Target, an HPt domain-containing protein from Fodinibius: MTDLSYLREIAMGDDSIVIEATEAFLENTPATIENIQKYYKDGEWQKLYKQAHKIKPNLKYMGMERAHELILDIEEQANTGKISDDLGDKISEFCSLNKQALKELSDKIEALKA

Starting antibody Fv, with heavy (HC) and light (LC) chains each numbered sequentially: VH: QVQLVQSGAEVKKPGASVKVSCKASGYTFTKSYIHWVRQAPGQGLEYMGWIDAGDGETNYAQKFQGRVTMTRDTSISTVYMEVRRLRSDDTAVYYCATQYIFDIVWGQGTLVTVSS VL: DIVMTQSPSSLSASVGDRVTITCRASQNIESDLHWYQHEPGKAPKLLIYAASKLAGGVTSRFSGSGSGTDFTLTISTLQPEDFATYYCLQSDEDPFTFGGGTKVDIK

Folding the sequences together gives this model.
Amino acid sequence: MTDLSYLREIAMGDDSIVIEATEAFLENTPATIENIQKYYKDGEWQKLYKQAHKIKPNLKYMGMERAHELILDIEEQANTGKISDDLGDKISEFCSLNKQALKELSDKIEALKA
Amino acid sequence: QVQLVQSGAEVKKPGASVKVSCKASGYTFTKSYIHWVRQAPGQGLEYMGWIDAGDGETNYAQKFQGRVTMTRDTSISTVYMEVRRLRSDDTAVYYCATQYIFDIVWGQGTLVTVSS
Amino acid sequence: DIVMTQSPSSLSASVGDRVTITCRASQNIESDLHWYQHEPGKAPKLLIYAASKLAGGVTSRFSGSGSGTDFTLTISTLQPEDFATYYCLQSDEDPFTFGGGTKVDIK
């Protein structure tokens, strides 16, 4: 559910760049997930928008296609304030996908370091 | 290797439009954002906005809203930035850049001169 | 738009000097602050990202610090190739914005 081929492509075979970028994602994403859940629960739509907007490019870099689809919708709803009945379910799916990705990416960069 | 190659220098009269191209190679174009920055003579760097090369979403700095349009053609991995109703203070070198995580690749710059 | 106030606007220094440049944001931008070096006729070069992280291939003479609203770029021992203009850029909110620049000249 993650794909590092894009990062490897632009790193031109330098695994240290791939590792550094992936470690930054691993480091920052847990807090982002917590903030997204919190801001949704509290109705802080502009704060939710900001979190969604900032993580969006990183999901492309990690090849997380479904998570990227979800964050586009989360971002749009947060920006307009027109909240659908199923936004909570979409956020739950987004957070689950990211938690799975964190485990997968951690394993991948450990393999690159070996 | 990742490269951004921009179109050549242009000379325009006030009131005209200019369209600068930025062709990407060496990576998956549609996963990237392309940013535009300019520098007028004797001035600092000025951020103009970005385009998502994948879906065409744009964001423009307020100074340029209404005068600038960014588009892309995914079939040739190219972004276009157009400035309309040019004024003499739009004379600048215009740069495109691709931002991903911690690496930034810049185009070579395009000089646009606006003179009567 | 977030205003980035950079100071000084210029300074004169000698090879070997320690140079500090500051950047202040009009609102809290956490650590979404980046430092660029720019020489006329060349594209800007990223030095520091996320306030304090050294970009790949950049000499450790450059360092960054700060968070929130106040940020500092330090050049520990100025070299001939460091005479350039330096810019901060915030990426916390669209649109991104640059500071006004700091020109570092030969004394």
């Amino acid at each position: 559910m993650t794909d590092l081929s894009y990062l490897r492509e632009i790193a031109m075979g330098d695994d240290s760049i791939v590792i550094e970028a992936t470690e930054a994602f691993l480091e920052n994403t847990p807090a982002t997930i917590e903030n997204i859940q919190k801001y949704y629960k509290d109705g802080e739509w502009q704060k939710l928008y900001k979190q969604a907007h900032k993580i969006k490019p990183n999901l492309k870099y990690m090849g997380m296609e479904r998570a990227h689809e979800l964050i586009l919708d989360i971002e749009e709803q947060a920006n307009t304030g027109k909240i659908s009945d199923d936004l909570g379910d979409k956020i739950s799916e987004f957070c689950s996908l990211n938690k799975q990705a964190l485990k997968e990416l951690s394993d991948k960069i450990e393999a690159l370091k070996a | 290797q990742v490269q951004l190659v921009q179109s050549g220098a242009e000379v325009k009269k006030p009131g005209a439009s200019v369209k600068v191209s930025c062709k990407a190679s060496g990576y998956t174009f549609t996963k990237s954002y392309i940013h535009w920055v300019r520098q007028a003579p004797g001035q600092g760097l000025e951020y103009m906005g970005w385009i998502d090369a994948g879906d065409g979403e744009t964001n423009y700095a307020q100074k340029f809203q209404g005068r600038v349009t960014m588009t892309r053609d995914t079939s040739i991995s190219t972004v276009y930035m157009e400035v309309r109703r040019l004024r003499s203070d739009d004379t600048a070198v215009y740069y495109c850049a691709t931002q991903y995580i911690f690496d930034i690749v810049w185009g070579q710059g395009t000089l646009v001169t606006v003179s009567s | 738009d977030i205003v980035m106030t950079q100071s000084p606007s210029s300074l004169s220094a000698s090879v070997g000097d320690r140079v500090t440049i500051t950047c202040r944001a009009s609102q809290n931008i956490e650590s979404d602050l980046h430092w660029y070096q720019h020489e006329p006729g060349k594209a800007p070069k990223l030095l520091i990202y996320a306030a304090s992280k050294l970009a790949g291939g950049v000499t450790s003479r450059f360092s960054g610090s700060g968070s929130g609203t106040d940020f500092t770029l330090t050049i520990s021992t100025l070299q001939p190739e460091d005479f350039a203009t330096y810019y901060c850029l915030q990426s916390d909110e669209d649109p991104f914005t640059f500071g006004g620049g700091t020109k570092v000249d030969i004394k």

All structures and binding effects here are computed predictions that only experiments could confirm.

## Mutant 1: HC Y27D and I101V

HC Y27, in CDR-H1, rests against target Y6 and I10, while HC I101, in CDR-H3, contacts target A21 and Y61. Predicted binding is weaker, so the starting design remains the running best. The mutant cannot be placed reliably on the target. Both mutations remove hydrophobic surface, and either could be responsible.

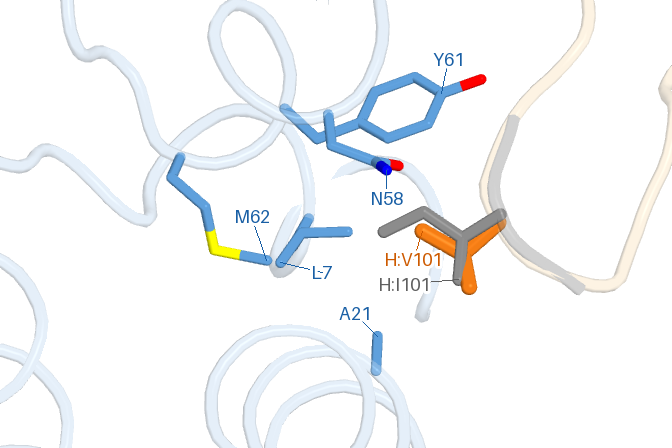
HC I101V (old side chain gray, new orange) with target L7, A21, N58, Y61 and M62 (blue). Only one of the repeated predictions is pictured each time, with dashes for its possible hydrogen bonds; only those that persist from model to model count as bonds in the text.

## Mutant 2: LC D92G

LC D92, in CDR-L3, forms salt bridges with target K50 and K54. The mutation is predicted to impair binding and is dropped. No dependable binding geometry emerges. Glycine probably leaves these lysines short of a counter-charge, and may also loosen the loop.

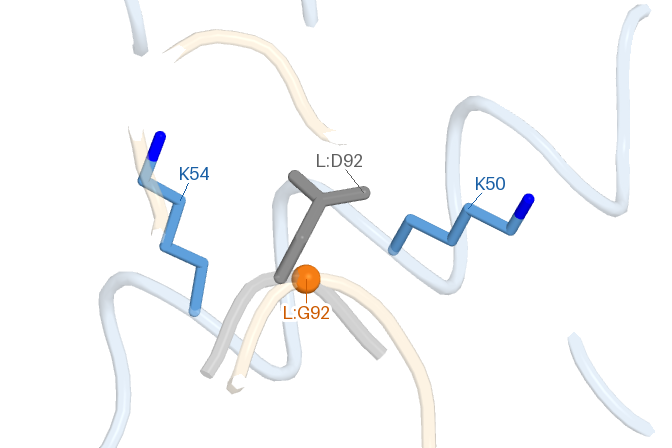
LC D92G beside target K50 and K54.

## Mutant 3: HC Q99S

HC Q99, in CDR-H3, hydrogen-bonds to target Y61 through its backbone. This mutant is expected to be a much stronger binder and becomes the running best. Serine only grazes Y61, while HC V2 gains contact with target M12. These changes hardly explain the gain, though a smaller side chain may let the loop settle better.

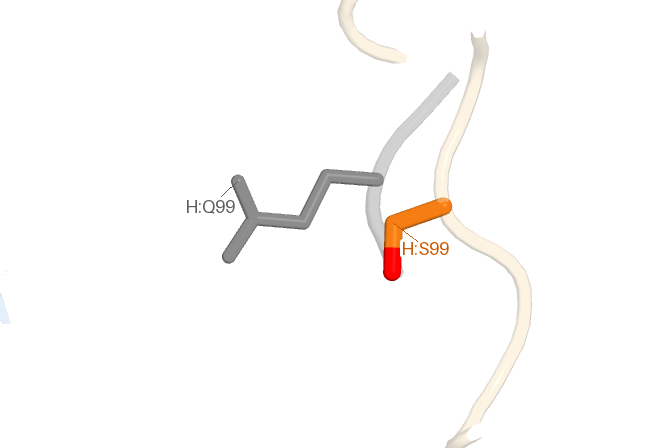
HC Q99S, with no target residue near enough to be drawn.

## Mutant 4: HC K31N

HC K31, in CDR-H1, lies along target Y6 and hydrogen-bonds to the backbone of target K60. Predicted binding is far weaker, and lysine stays. The modelled complex is uncertain, but asparagine is short and neutral, and probably cannot both cover the ring and reach that backbone.

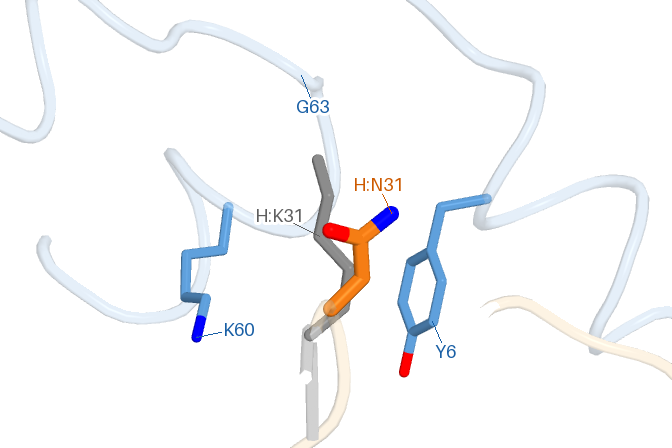
HC K31N among target Y6, K60 and G63.

## Mutant 5: HC T28S

HC T28, in CDR-H1, touches target Y6 and hydrogen-bonds to target E9 through both backbone and side chain. Predicted binding is essentially unchanged, and the running best keeps threonine. Serine preserves the bonds to E9 but loses Y6, suggesting that threonine's methyl group adds little.

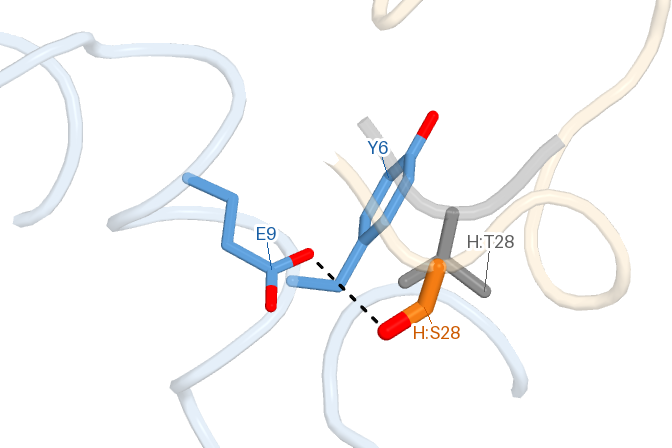
HC T28S next to target Y6 and E9.

## Mutant 6: HC I101F and LC E30G

In the running best, HC I101 only brushes target A21, and LC E30, in CDR-L1, forms a salt bridge with target K54. The pair is expected to hurt binding and is discarded. Phenylalanine sits more fully against A21 and LC Y49 gains packing with target E20, but glycine makes no lasting contact. The lost salt bridge may outweigh the added packing, though neither mutation is tested alone.

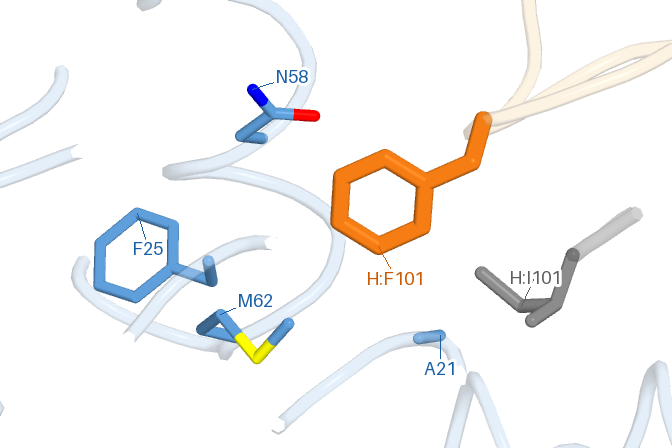
HC I101F with target A21, F25, N58 and M62, the old binder superimposed on the new pose.

## Mutant 7: LC E93D

LC E93, in CDR-L3, has only marginal contact with target K50. The mutant is expected to be a much weaker binder and is set aside. Its position on the target is unresolved. Aspartate keeps the charge but has less reach, which may matter, although so light a contact does not explain so large an effect.

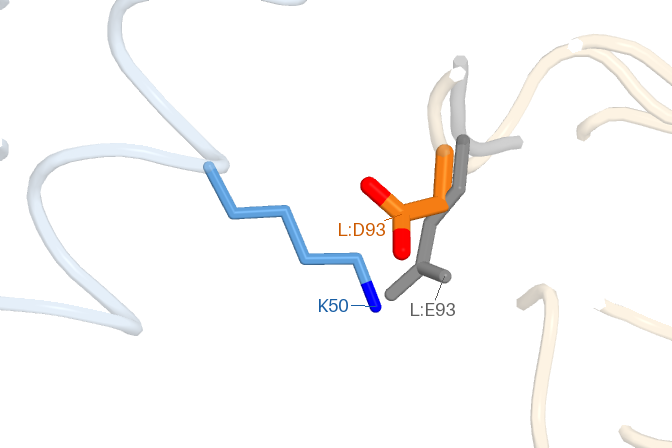
LC E93D near target K50.

## Mutant 8: HC I101K

HC I101, lightly touching target A21, now changes by itself. The mutation is predicted to impair binding severely, so isoleucine is retained. No reliable complex results. The surroundings are largely nonpolar, and burying a charge there is likely to be costly.

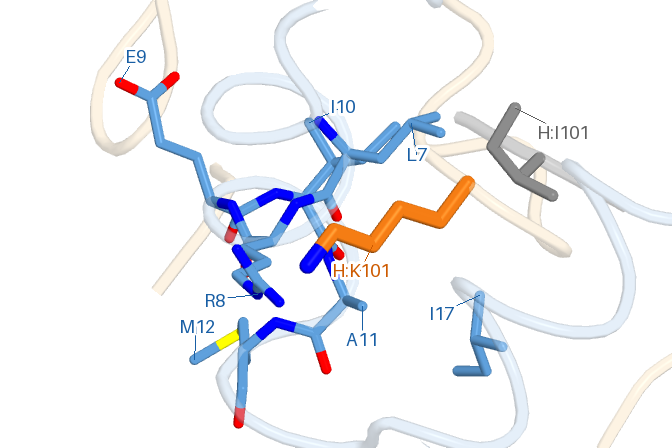
HC I101K superimposed on the earlier pose, with target residues including L7, I10, M12 and I17.

## Mutant 9: HC G26H, T28R, S32N and I101Y

In CDR-H1, HC G26 skims target E9, HC T28 bonds to E9 and touches target Y6, and HC S32 lies at the edge of target Y6 and K60. HC I101 brushes target A21. Predicted binding is much weaker, and none is kept. The binding geometry is uncertain. Every replacement is larger, so crowding is plausible, but no single mutation can be blamed.

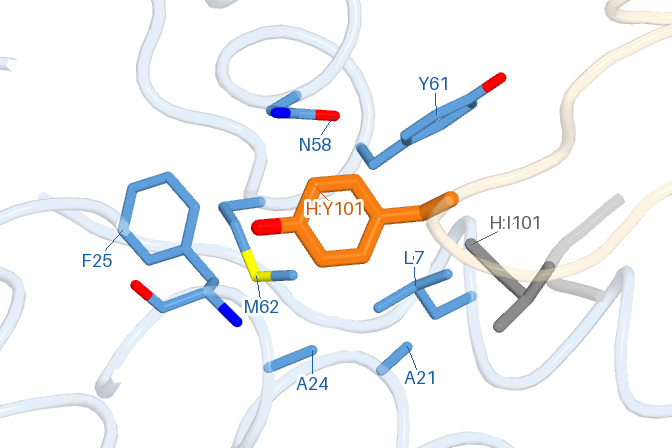
HC I101Y amid target residues including A21, F25, Y61 and M62.

## Mutant 10: HC G26N, Y27H, S32N and Y100R

HC G26 is just within reach of target E9, as HC S32 is of target Y6 and K60. HC Y27 covers target Y6 and I10, and HC Y100, in CDR-H3, also leans on I10. The set is expected to hurt binding badly and is rejected.

HC N26 now contacts E9, the HC H27 backbone bonds to E9, HC N32 bonds to Y6, and HC R100 lies against I10 and bonds to its backbone. Despite these and other gains, the aromatic packing at HC 27 disappears, as do HC V2's contact with target M12 and HC T28's backbone bond to E9. New polar contacts seem a poor exchange for hydrophobic cover here.

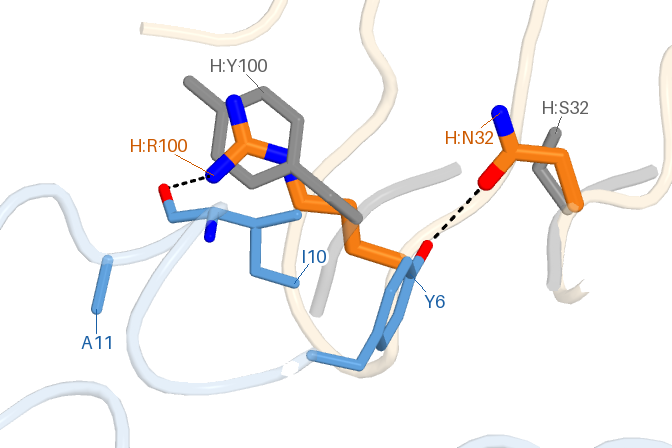
HC Y100R and S32N with target Y6, I10 and A11.

## Mutant 11: HC K31N and I101N, LC D32Y and D92Y

HC K31 engages target Y6 and the K60 backbone, and HC I101 grazes target A21. LC D32, in CDR-L1, pairs with target K54, and LC D92 with both K50 and K54. This mutant is expected to be a far weaker binder, leaving the running best in place. It cannot be positioned with confidence. HC K31N alone is already predicted to hurt greatly, and removing the acids probably compounds the loss.

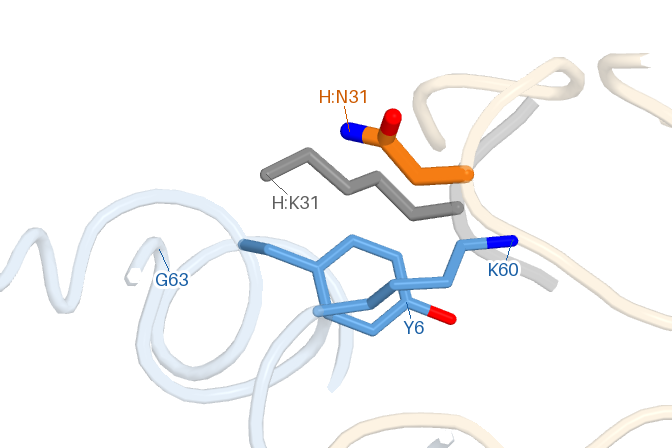
HC K31N superimposed on the earlier pose, near target Y6, K60 and G63.

## Mutant 12: HC Y33I

HC Y33, in CDR-H1, sits against target P57. Predicted binding is much weaker, and tyrosine stays. The model offers no trustworthy new contacts. Aromatic rings stack well on proline, and branched isoleucine probably cannot replace that flat face.

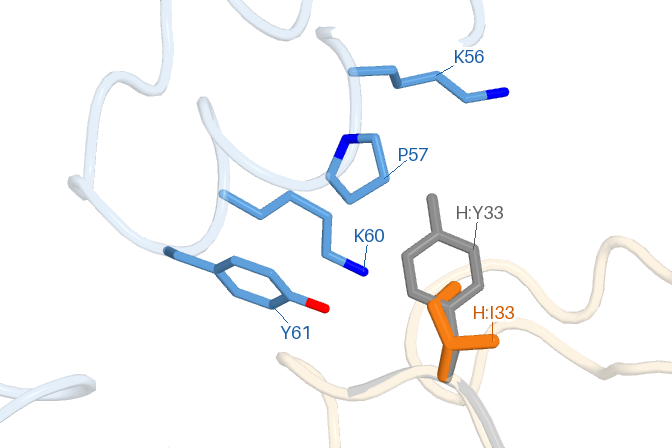
HC Y33I superimposed on the earlier pose, with target K56, P57, K60 and Y61.

## Mutant 13: HC E57R, S99Y and F102S, LC D92Q

HC E57, in CDR-H2, forms a salt bridge with target K56 but lies near the like-charged target E75. In CDR-H3, HC S99 grazes target Y61 and HC F102 rests on target A21. LC D92 pairs with target K50 and K54. The combination is predicted to impair binding greatly and is not carried forward. No clear arrangement emerges. Lost salt bridges, added bulk at HC 99 and lost packing at HC 102 could all contribute.

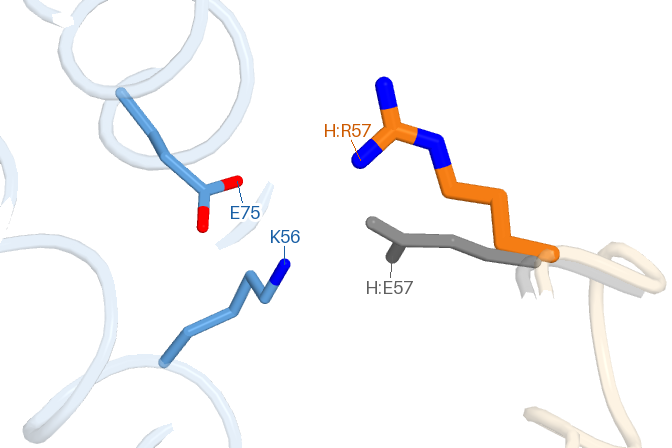
HC E57R superimposed on the earlier pose, near target K56 and E75.

## Mutant 14: HC I104M and LC A55K

Neither HC I104, in CDR-H3, nor LC A55, in CDR-L2, has a persistent target contact. Predicted binding is much stronger, and the running best takes both mutations. LC K55 forms a salt bridge with target E20, and the LC G56 backbone bonds to E20 too. HC Y100 gains target I17, and HC F102 gains target A24. The new charge pair is the likeliest cause, but methionine, still making no steady contact, could act indirectly.

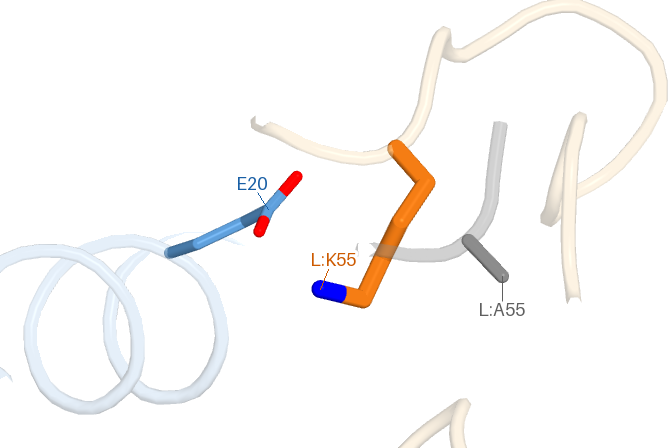
LC A55K beside target E20.

## Mutant 15: LC G56A

LC G56, in CDR-L2, hydrogen-bonds to target E20 through its backbone. The mutation is expected neither to help nor to hurt appreciably, and glycine is kept. Alanine makes the same bond, presumably because that bond needs no particular side chain.

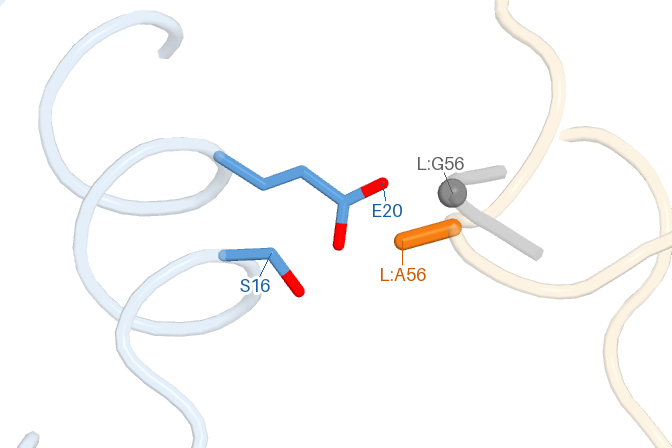
LC G56A with target S16 and E20.

## Mutant 16: LC L54F and E93D

LC L54, in CDR-L2, makes glancing contact with target E20, and LC E93 now forms a salt bridge with target K50. The mutant is expected to be a weaker binder and is dropped. Phenylalanine remains peripheral, while aspartate loses K50. Together with mutant 7, this suggests that glutamate's length matters.

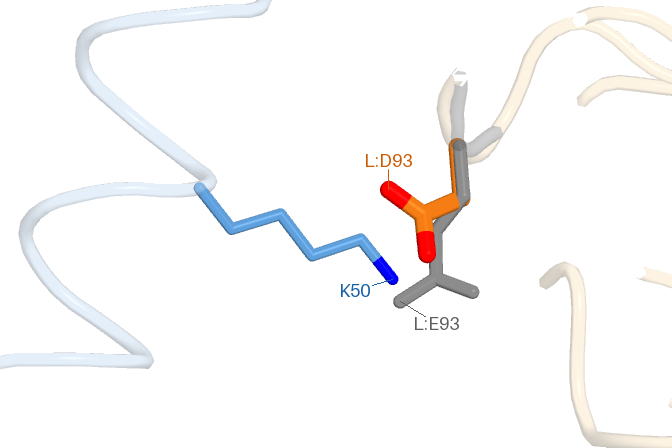
LC E93D in relation to target K50.

## Mutant 17: HC K31R, W50N, E57Y and F102V

HC K31 lies against target Y6. In CDR-H2, HC W50 contacts target H53 and HC E57 pairs with target K56. HC F102 covers target E20, A21 and A24. The set is predicted to improve binding and becomes the running best.

HC R31 keeps Y6, forms a salt bridge with target D3, and hydrogen-bonds to target S5 and the backbones of D3, K60 and Y61. HC N50 and Y57 have no lasting contacts, and HC V102 retains E20 and A21. HC S32 and S99 gain contacts with Y6 as HC T28 loses its own, and HC Y33 gains Y61. Arginine's long side chain, rich in hydrogen-bond donors, plausibly drives the improvement, but it is not tested alone.

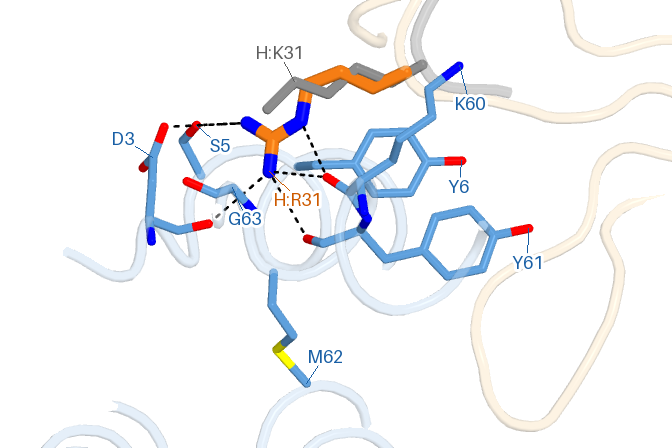
HC K31R among target residues including D3, S5, Y6, K60 and Y61.

## What the predictions favor

The best design overall carries HC K31R, W50N, E57Y, Q99S, F102V and I104M with LC A55K, and is expected to be a much stronger binder than the starting design.

Its sequence is: VH: QVQLVQSGAEVKKPGASVKVSCKASGYTFTRSYIHWVRQAPGQGLEYMGNIDAGDGYTNYAQKFQGRVTMTRDTSISTVYMEVRRLRSDDTAVYYCATSYIVDMVWGQGTLVTVSS VL: DIVMTQSPSSLSASVGDRVTITCRASQNIESDLHWYQHEPGKAPKLLIYAASKLKGGVTSRFSGSGSGTDFTLTISTLQPEDFATYYCLQSDEDPFTFGGGTKVDIK

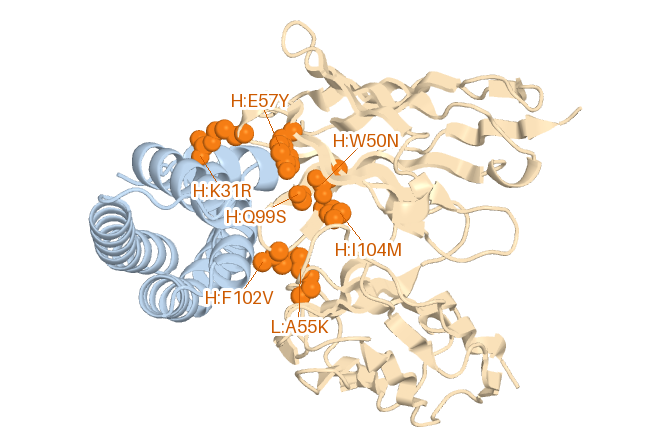
The final complex, target pale blue and binder pale orange, with side chains that differ from the start as orange spheres.

The predictions favor hydrophobic cover on the target's helices: aromatic HC Y27 and Y100 around I10, HC Y33 on P57, and nonpolar HC 101 and 102 at A21. They favor a small residue at HC 99, a hydroxyl at HC 28 for target E9, and a long, positive side chain at HC 31, between target Y6 and the K60 backbone.

Around that core, they favor matched charges: acids at LC 30, 32, 92 and 93 facing target K50 and K54, and lysine at LC 55 facing target E20. HC D52 also pairs with target K60, although it is never varied. HC W50 and E57 appear replaceable, at least alongside the other final mutations.

The changes to avoid are a charge at HC 101, a short neutral residue at HC 31, loss of the ring at HC 33, removal of LC D92 and shortening of LC E93. Trading hydrophobic packing around target Y6 and I10 for polar contacts also looks unfavorable.